# Shaping a minibinder against an antibiotic biosynthesis monooxygenase

The starting design is a helical minibinder of 94 residues, set against an arginine-rich surface of an antibiotic biosynthesis monooxygenase from Streptosporangiales. All structures and binding outcomes here come from computed models of the complex, not from measurements.

Target sequence: MSRARVLVHHRVPDGRPDAVETAYRSAVRGLAGVPGLLGTELLDVPGDPAARVLLMDWTSAEHYRAWEERHRAAGHPSPLRPFQDRDRPGGHHHLFVLAAEYPAALPEDKEIPIP

Starting design: GRATAEAVRRFLDFYDYLSDRGFSNREIARLVAEAFSEEELRLLARFLRRLGPSPREPRDGLADRVVRAFYDHEKEPGFRERVAEALREAAARD

Computed backbone of the complex, before any changes:
Amino acid sequence: MSRARVLVHHRVPDGRPDAVETAYRSAVRGLAGVPGLLGTELLDVPGDPAARVLLMDWTSAEHYRAWEERHRAAGHPSPLRPFQDRDRPGGHHHLFVLAAEYPAALPEDKEIPIP
Amino acid sequence: GRATAEAVRRFLDFYDYLSDRGFSNREIARLVAEAFSEEELRLLARFLRRLGPSPREPRDGLADRVVRAFYDHEKEPGFRERVAEALREAAARD
Repeated sequence: MSRARVLVHHRVPDGRPDAVETAYRSAVRGLAGVPGLLGTELLDVPGDPAARVLLMDWTSAEHYRAWEERHRAAGHPSPLRPFQDRDRPGGHHHLFVLAAEYPAALPEDKEIPIP
Repeated sequence: GRATAEAVRRFLDFYDYLSDRGFSNREIARLVAEAFSEEELRLLARFLRRLGPSPREPRDGLADRVVRAFYDHEKEPGFRERVAEALREAAARD
């Protein structure tokens, strides 16, 4: 099974600059121990102060789909859902599956990081 | 009244189902326009207007206006609680 990445675009509502981050912190409390979840990040978008991107890293698309089904069946929408950018041109919710990678790993014996 | 309460509850179930599956506002509005009558959409629009100010959409259809208003309001803290309260008030007025 190939690793999967989920990107979900969000927008910060006018007058509430911390709303998406607050919702993110609440959402991640429900993610502890989720099978196949490798991590999440909330990203700023340079040049767009209202844009936020949730990045989820999954062992596989199947793990993500299983979680999504359990989450929906439990009837508890994510605290982030109201902030999804559902007007975004090109879409706001994207699932990617790893097709190829180049691991540019640093040598384990690297000692001096600054040139 | 009762018709408004039924329209709002049906819309919430429909909207929540589509929102949970990642549908865009445009897609949701198209599906709402197919699933809800013009009369239901007018009841929904009136109900949402009572919850507070929302962006004006003079060129949009009723389904687009309903979905847009819901999308804007659901970002507000306590929105679902206010909806529940307003439904109780609408039921009591009949």

The binder's Tyr15, Asn25, Tyr71 and Glu74 gather around target Arg86, which sits in a loop. From helix 1, binder Asp16 and Asp20 form salt bridges with target Arg81, while binder Arg68 on helix 4 pairs with target Asp87. In the loop after helix 4, binder Lys75 and Pro77 rest on target Phe83 and Arg16, respectively.

Each variant is built on the best design so far, the parent sequence, and compared with it. Mutations are always in the binder.

## Around the target's Arg81, Pro82 and Phe83

E74H, on helix 4, is predicted to be severely damaging. The glutamate lies against target Pro82 and forms a salt bridge with target Arg86. With histidine, the binder cannot be placed reliably, plausibly because a mostly neutral ring cannot replace the negative charge.

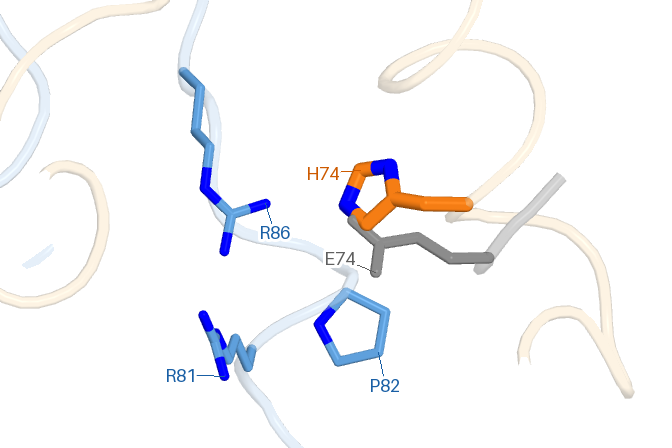
E74H beside target Arg81, Pro82 and Arg86, with the old side chain in gray, the new one in orange and target residues in blue. In every panel, a dashed line is a polar contact in that particular model; the text follows the consensus of the predictions, so the two can differ.

With S19W, on helix 1, predicted binding is reduced. The small serine fits against target Arg81, and tryptophan may be too bulky there, although the variant's modelled position is too uncertain to show this.

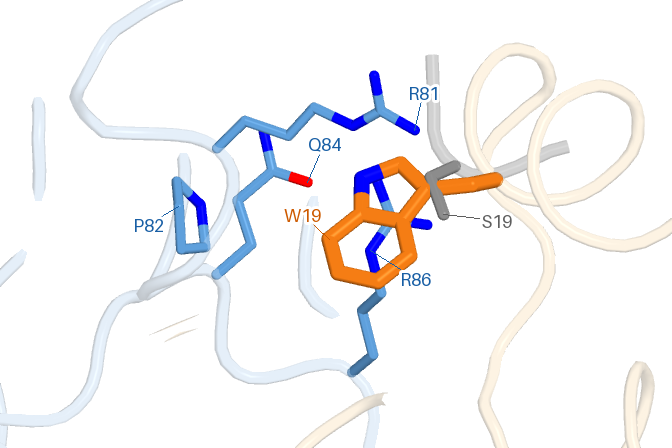
S19W with target Arg81, Pro82, Gln84 and Arg86.

K75V, in the loop after helix 4, scores above the starting design and becomes the parent sequence. Valine gives up lysine's hydrogen bond to the backbone of target Pro82, keeps the contacts with target Arg16 and Phe83, and adds one with target Pro13. A compact nonpolar side chain seems to suit these nonpolar rings. Nearby, binder Tyr71 trades its bond to the backbone of target Gln84 for hydrogen bonds with target Arg11.

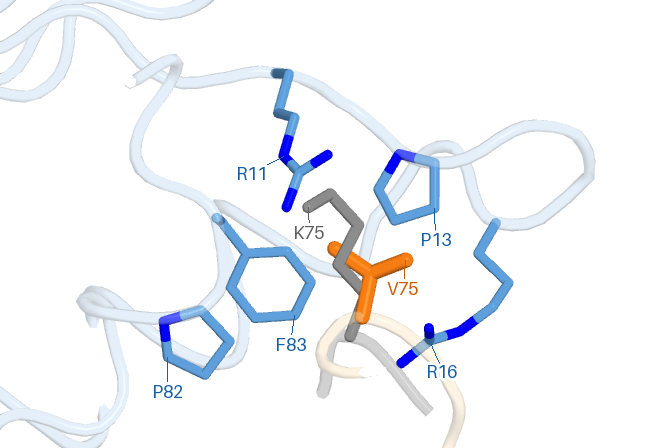
K75V among target Arg11, Pro13, Arg16, Pro82 and Phe83.

## Helices 1 and 4 and the target's arginines

Combining S19E, R21H and Y71W gives a much poorer predicted binder, with no dependable placement on the target. In the parent, Ser19 touches target Arg86, Arg21 only grazes target Arg72, and Tyr71 hydrogen bonds to target Arg11 and Asp85. Losing the well-connected tyrosine is a likely cause, but the mutations cannot be judged separately.

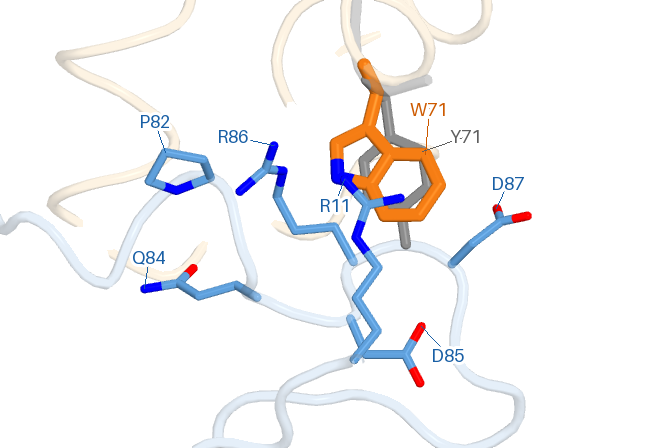
Y71W laid onto the parent's pose, near target Arg11, Asp85, Arg86 and Asp87.

D16G, on helix 1, leaves predicted binding essentially unchanged and is not carried forward. Glycine loses the aspartate's salt bridge and packing with target Arg81, while binder Asn25 gains a hydrogen bond to target Arg86 and binder Arg80 no longer sits near the like charge of target Arg81. Either the bridge is dispensable or these shifts offset its loss.

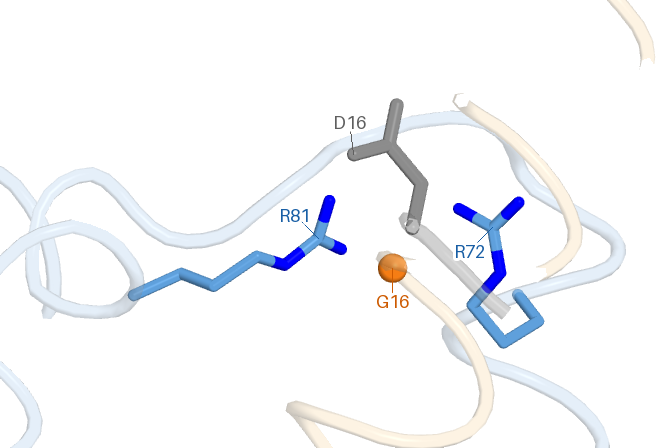
D16G with target Arg72 and Arg81.

S24T, in the loop after helix 1, is predicted to be advantageous and joins the parent sequence. Both residues only skim target Arg86 and His92, with threonine also brushing target Gly91. Its added methyl may steady the loop, since neighbouring binder Asn25 gains a hydrogen bond to target Arg86. D16G gains that bond without any net benefit, however, so the explanation is tentative.

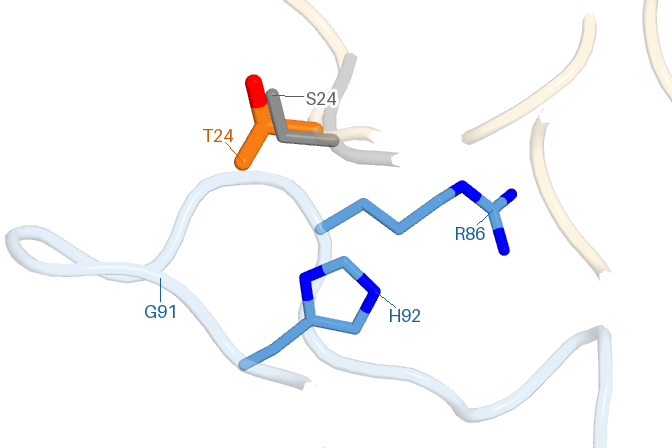
S24T near target Arg86, Gly91 and His92.

Together, S19A, F23M and R68K improve predicted binding, and all three are kept. Ala19 loses serine's hydrogen bond to target Arg81 but nestles against both that residue and target Arg86. Met23, in the loop, stays as peripheral as the phenylalanine, and Lys68 preserves the salt bridge to target Asp87. Alanine's fit may help, though no single mutation can take the credit.

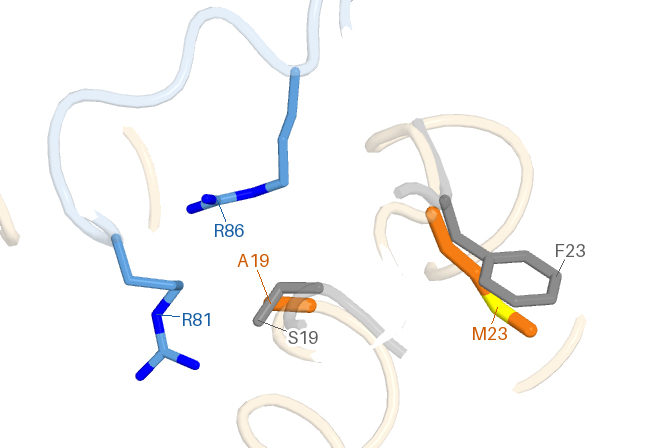
S19A and F23M with target Arg81 and Arg86.

The E74W variant is expected to be a far weaker binder. In this parent sequence, Glu74 forms salt bridges with target Arg11 as well as Arg86. A large, uncharged indole can pair with neither in that way, and no trustworthy complex emerges.

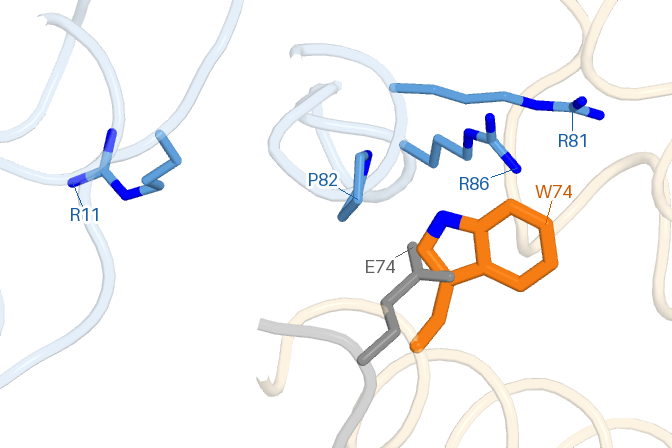
E74W beside target Arg11, Arg81, Pro82 and Arg86.

A variant carrying D16F, A19D and R80E scores far below the parent sequence, and its position on the target is uncertain. Reversing the charge of binder Arg80 on helix 5 could in principle relieve repulsion from target Arg81. But the variant also removes Asp16's salt bridge to that arginine and puts a charge where Ala19 fits. Which change does the harm is unresolved.

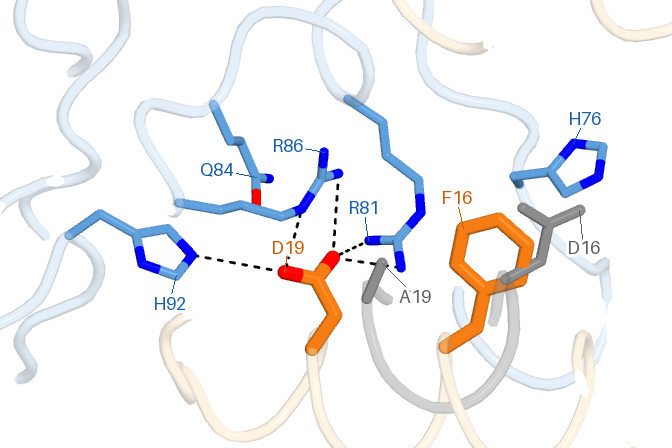
A19D and D16F with target His76, Arg81, Gln84, Arg86 and His92.

E74S sharply reduces predicted binding. Serine hardly reaches target Arg11 and Pro82, the glutamate's salt bridges disappear, and binder Tyr71 loses its hydrogen bond to target Asp85. Because a small residue also fares badly here, bulk alone is unlikely to explain the histidine and tryptophan results. Reach and charge both seem to matter.

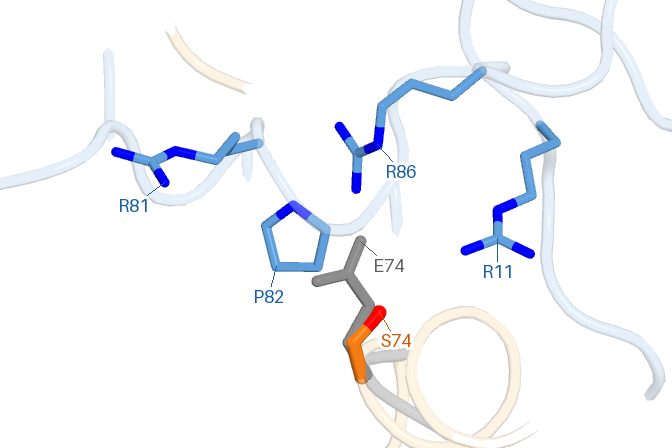
E74S with target Arg11, Arg81, Pro82 and Arg86.

On the same helix, Y71V is predicted to be highly damaging. Tyrosine lies against target Arg11, Arg86 and Asp87, and hydrogen bonds to the target's Arg11, Asp85 and Arg86 backbone. The valine variant finds no convincing placement, probably because it lacks both the broad ring and the hydroxyl.

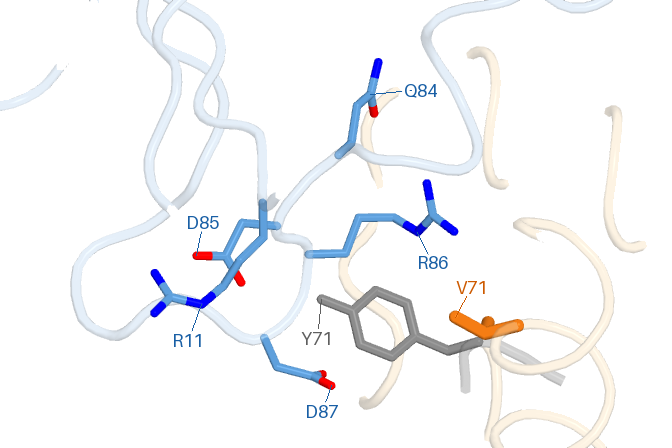
Y71V among target Arg11, Gln84, Asp85, Arg86 and Asp87.

A19W makes a poorer predicted binder. Tryptophan keeps alanine's contacts with target Arg81 and Arg86, adds target Pro82 and hydrogen bonds to target Gln84. Meanwhile, binder Glu74 loses its salt bridges to target Arg11 and Arg86. The large ring appears to gain local contacts at the cost of more valuable ones, in keeping with the S19W result.

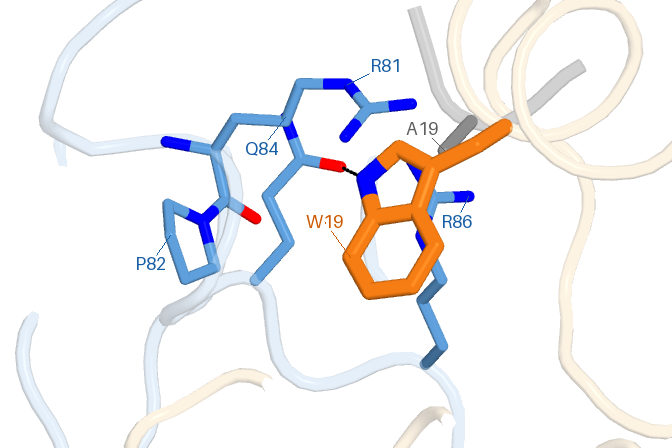
A19W beside target Arg81, Pro82, Gln84 and Arg86.

The Y71H variant scores below the parent sequence. Histidine still lies against target Arg86 and hydrogen bonds to the target backbone at Pro82 and Gln84, but tyrosine's links to target Arg11, Asp85 and Asp87 are gone. Binder Glu74 also switches from target Arg11 to Arg81. A smaller polar ring seems to do part of tyrosine's job, which may be why it costs less than valine.

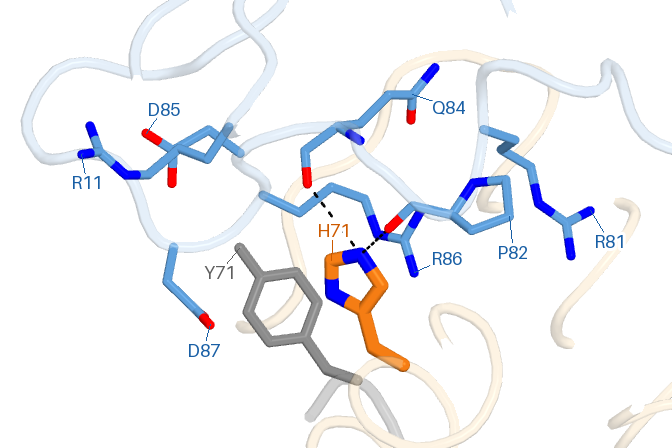
Y71H with target Arg11, Pro82, Gln84, Asp85 and Arg86.

When R21I, Y71D and E76M come together, predicted binding is greatly reduced. Ile21 still touches target Arg72, now without charge repulsion, and loop residue Met76 remains at the fringe of target Arg16. Asp71 gains a salt bridge to target Arg86 but sits near the negative charge of target Asp87, and both it and binder Glu74 lose hold of target Arg11. Position 71 is the likeliest cause, although this variant does not isolate it.

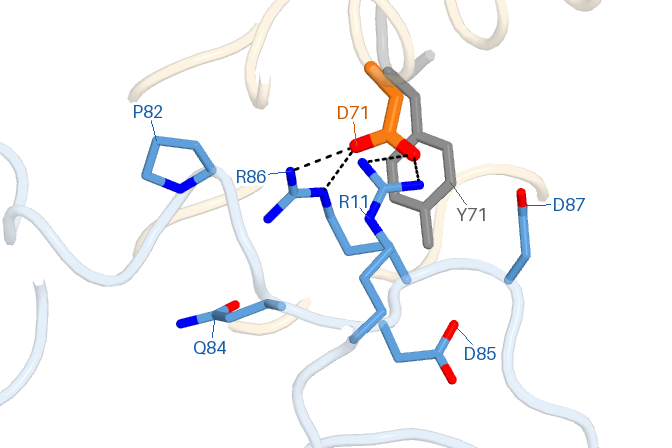
Y71D near target Arg11, Asp85, Arg86 and Asp87.

## The binder's loops and the tip of helix 4

V75E, P77N and R80D together are expected to give a much weaker binder, and the model settles on no reliable arrangement. In the parent, Val75 touches target Pro13 and Phe83, Pro77 leans on target Arg16, and Arg80 lies near target Arg81. Acidic residues might seem suited to so many arginines, but losing the valine's nonpolar contacts and the proline's rigidity may outweigh any attraction.

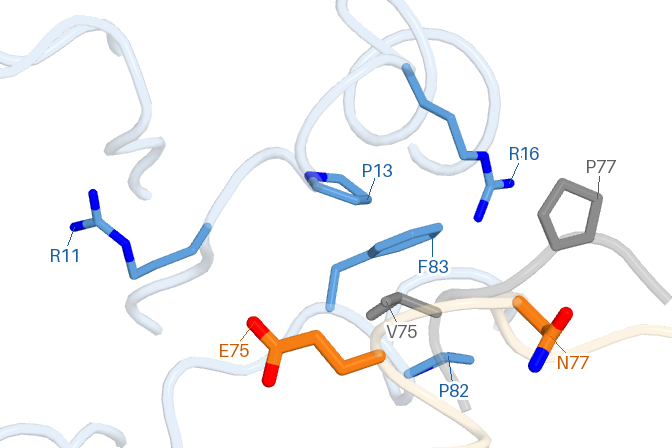
V75E and P77N with target Arg11, Pro13, Arg16, Pro82 and Phe83.

V75K, which restores the starting residue, scores far below the parent sequence. Lysine recovers its hydrogen bond to the backbone of target Pro82 but loses contact with target Pro13, and binder Tyr71 leaves target Arg11 for the backbone of target Gln84. This mirrors K75V and suggests that valine helps both through its own packing and through the placement of Tyr71.

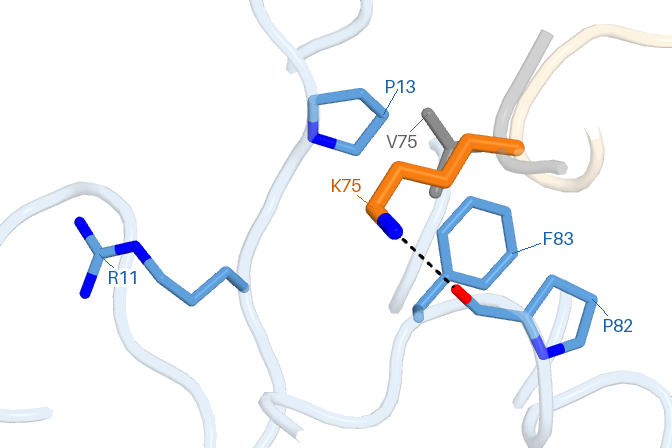
V75K beside target Arg11, Pro13, Pro82 and Phe83.

E74Q is predicted to be damaging. Glutamine has nearly glutamate's shape and still rests on target Pro82, but it cannot form the salt bridges to target Arg11 and Arg86. Binder Tyr15 also loses its hydrogen bond to that Arg86, though the backbones of binder Ala19 and Met23 gain bonds to it. The penalty is milder than with serine, suggesting that shape supplies part of glutamate's value and charge the rest.

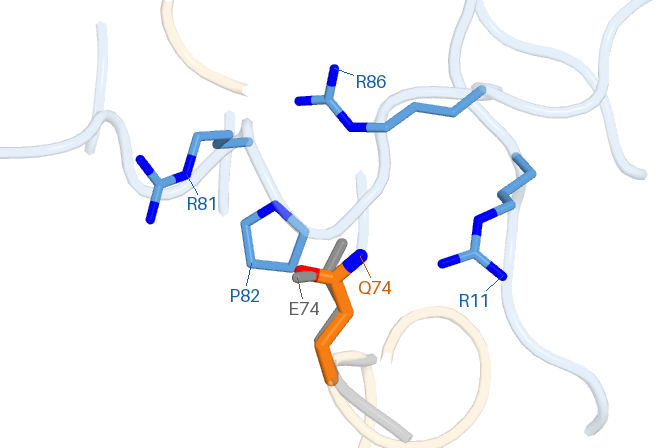
E74Q with target Arg11, Arg81, Pro82 and Arg86.

P53L gives a better predicted binder and becomes the parent sequence. Neither proline nor leucine at this loop position makes lasting contact with the target, so the contacts do not explain the gain. An indirect effect on the binder's own shape is possible.

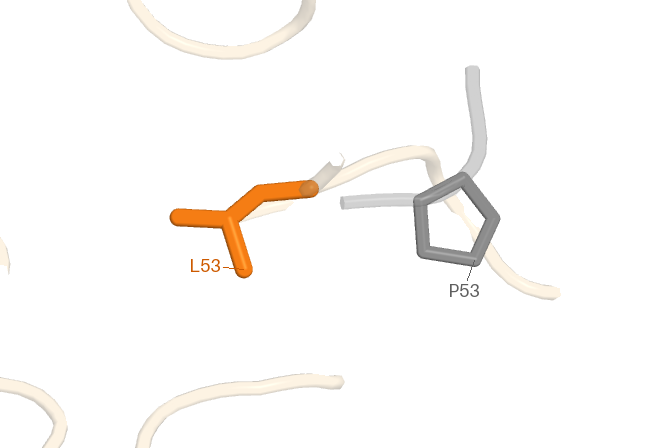
P53L with the parent laid onto the variant's pose and no target residue near enough to draw.

The combination of T24Y, E74V and E76Y is predicted to be strongly damaging. Tyr24 packs against target Gly90 and Gly91 and hydrogen bonds to their backbone, while Tyr76 meets target Pro13 and Arg16 and bonds to the backbone of target Asp14. Val74, however, loses the salt bridges and scarcely reaches target Pro82. Given the other results at position 74, that loss probably outweighs the new loop contacts.

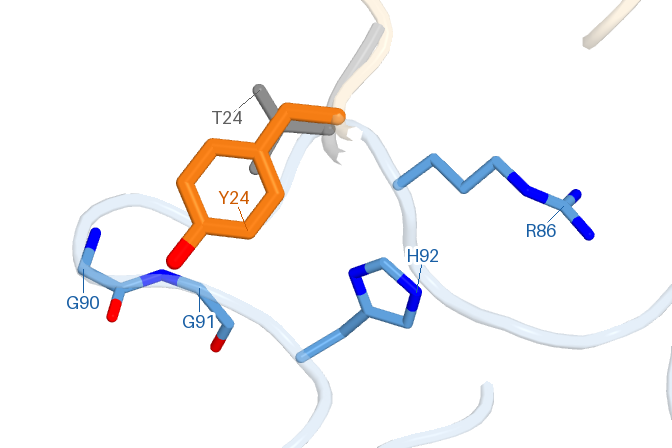
T24Y near target Arg86, Gly90, Gly91 and His92.

## What this target wants from a binder

The best design carries S19A, F23M, S24T, P53L, R68K and K75V. It is a far better predicted binder than the starting design, and its interface is modelled with confidence.

Final sequence: GRATAEAVRRFLDFYDYLADRGMTNREIARLVAEAFSEEELRLLARFLRRLGLSPREPRDGLADRVVKAFYDHEVEPGFRERVAEALREAAARD

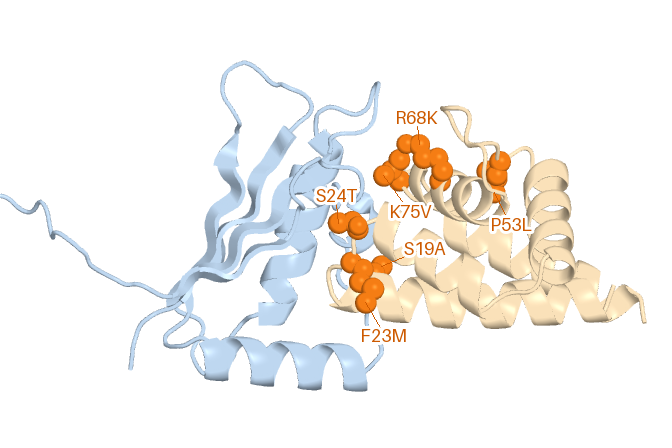
The final complex, with the target in pale blue, the binder in pale orange and the side chains that differ from the start as orange spheres.

The predictions favor a binder that engages the target's Arg11 and Arg86 together, chiefly through binder positions 71, 74 and 75. At 71 they favor tyrosine, with a ring for packing and a hydroxyl for hydrogen bonding. At 74 they favor glutamate, whose length and charge reach both arginines. At 75 they favor a compact nonpolar residue, valine, against target Pro13 and Phe83. Binder position 19 does best when small, as alanine or serine, and the models also prefer threonine at 24 and leucine at 53, for less clear reasons.

Around this core, binder Tyr15 and Asn25 hydrogen bond to target Arg86, binder Asp20 pairs with target Arg81, and binder Arg59 and Lys68 pair with target Asp87. No variant tests those positions individually.

The predictions argue against replacing binder Tyr71 or Glu74, adding bulk at 19 or placing a charge at 75. Extra acidic residues are no guarantee of improvement on this arginine-rich surface, and in these models new contacts elsewhere do not make up for losing Glu74's salt bridges.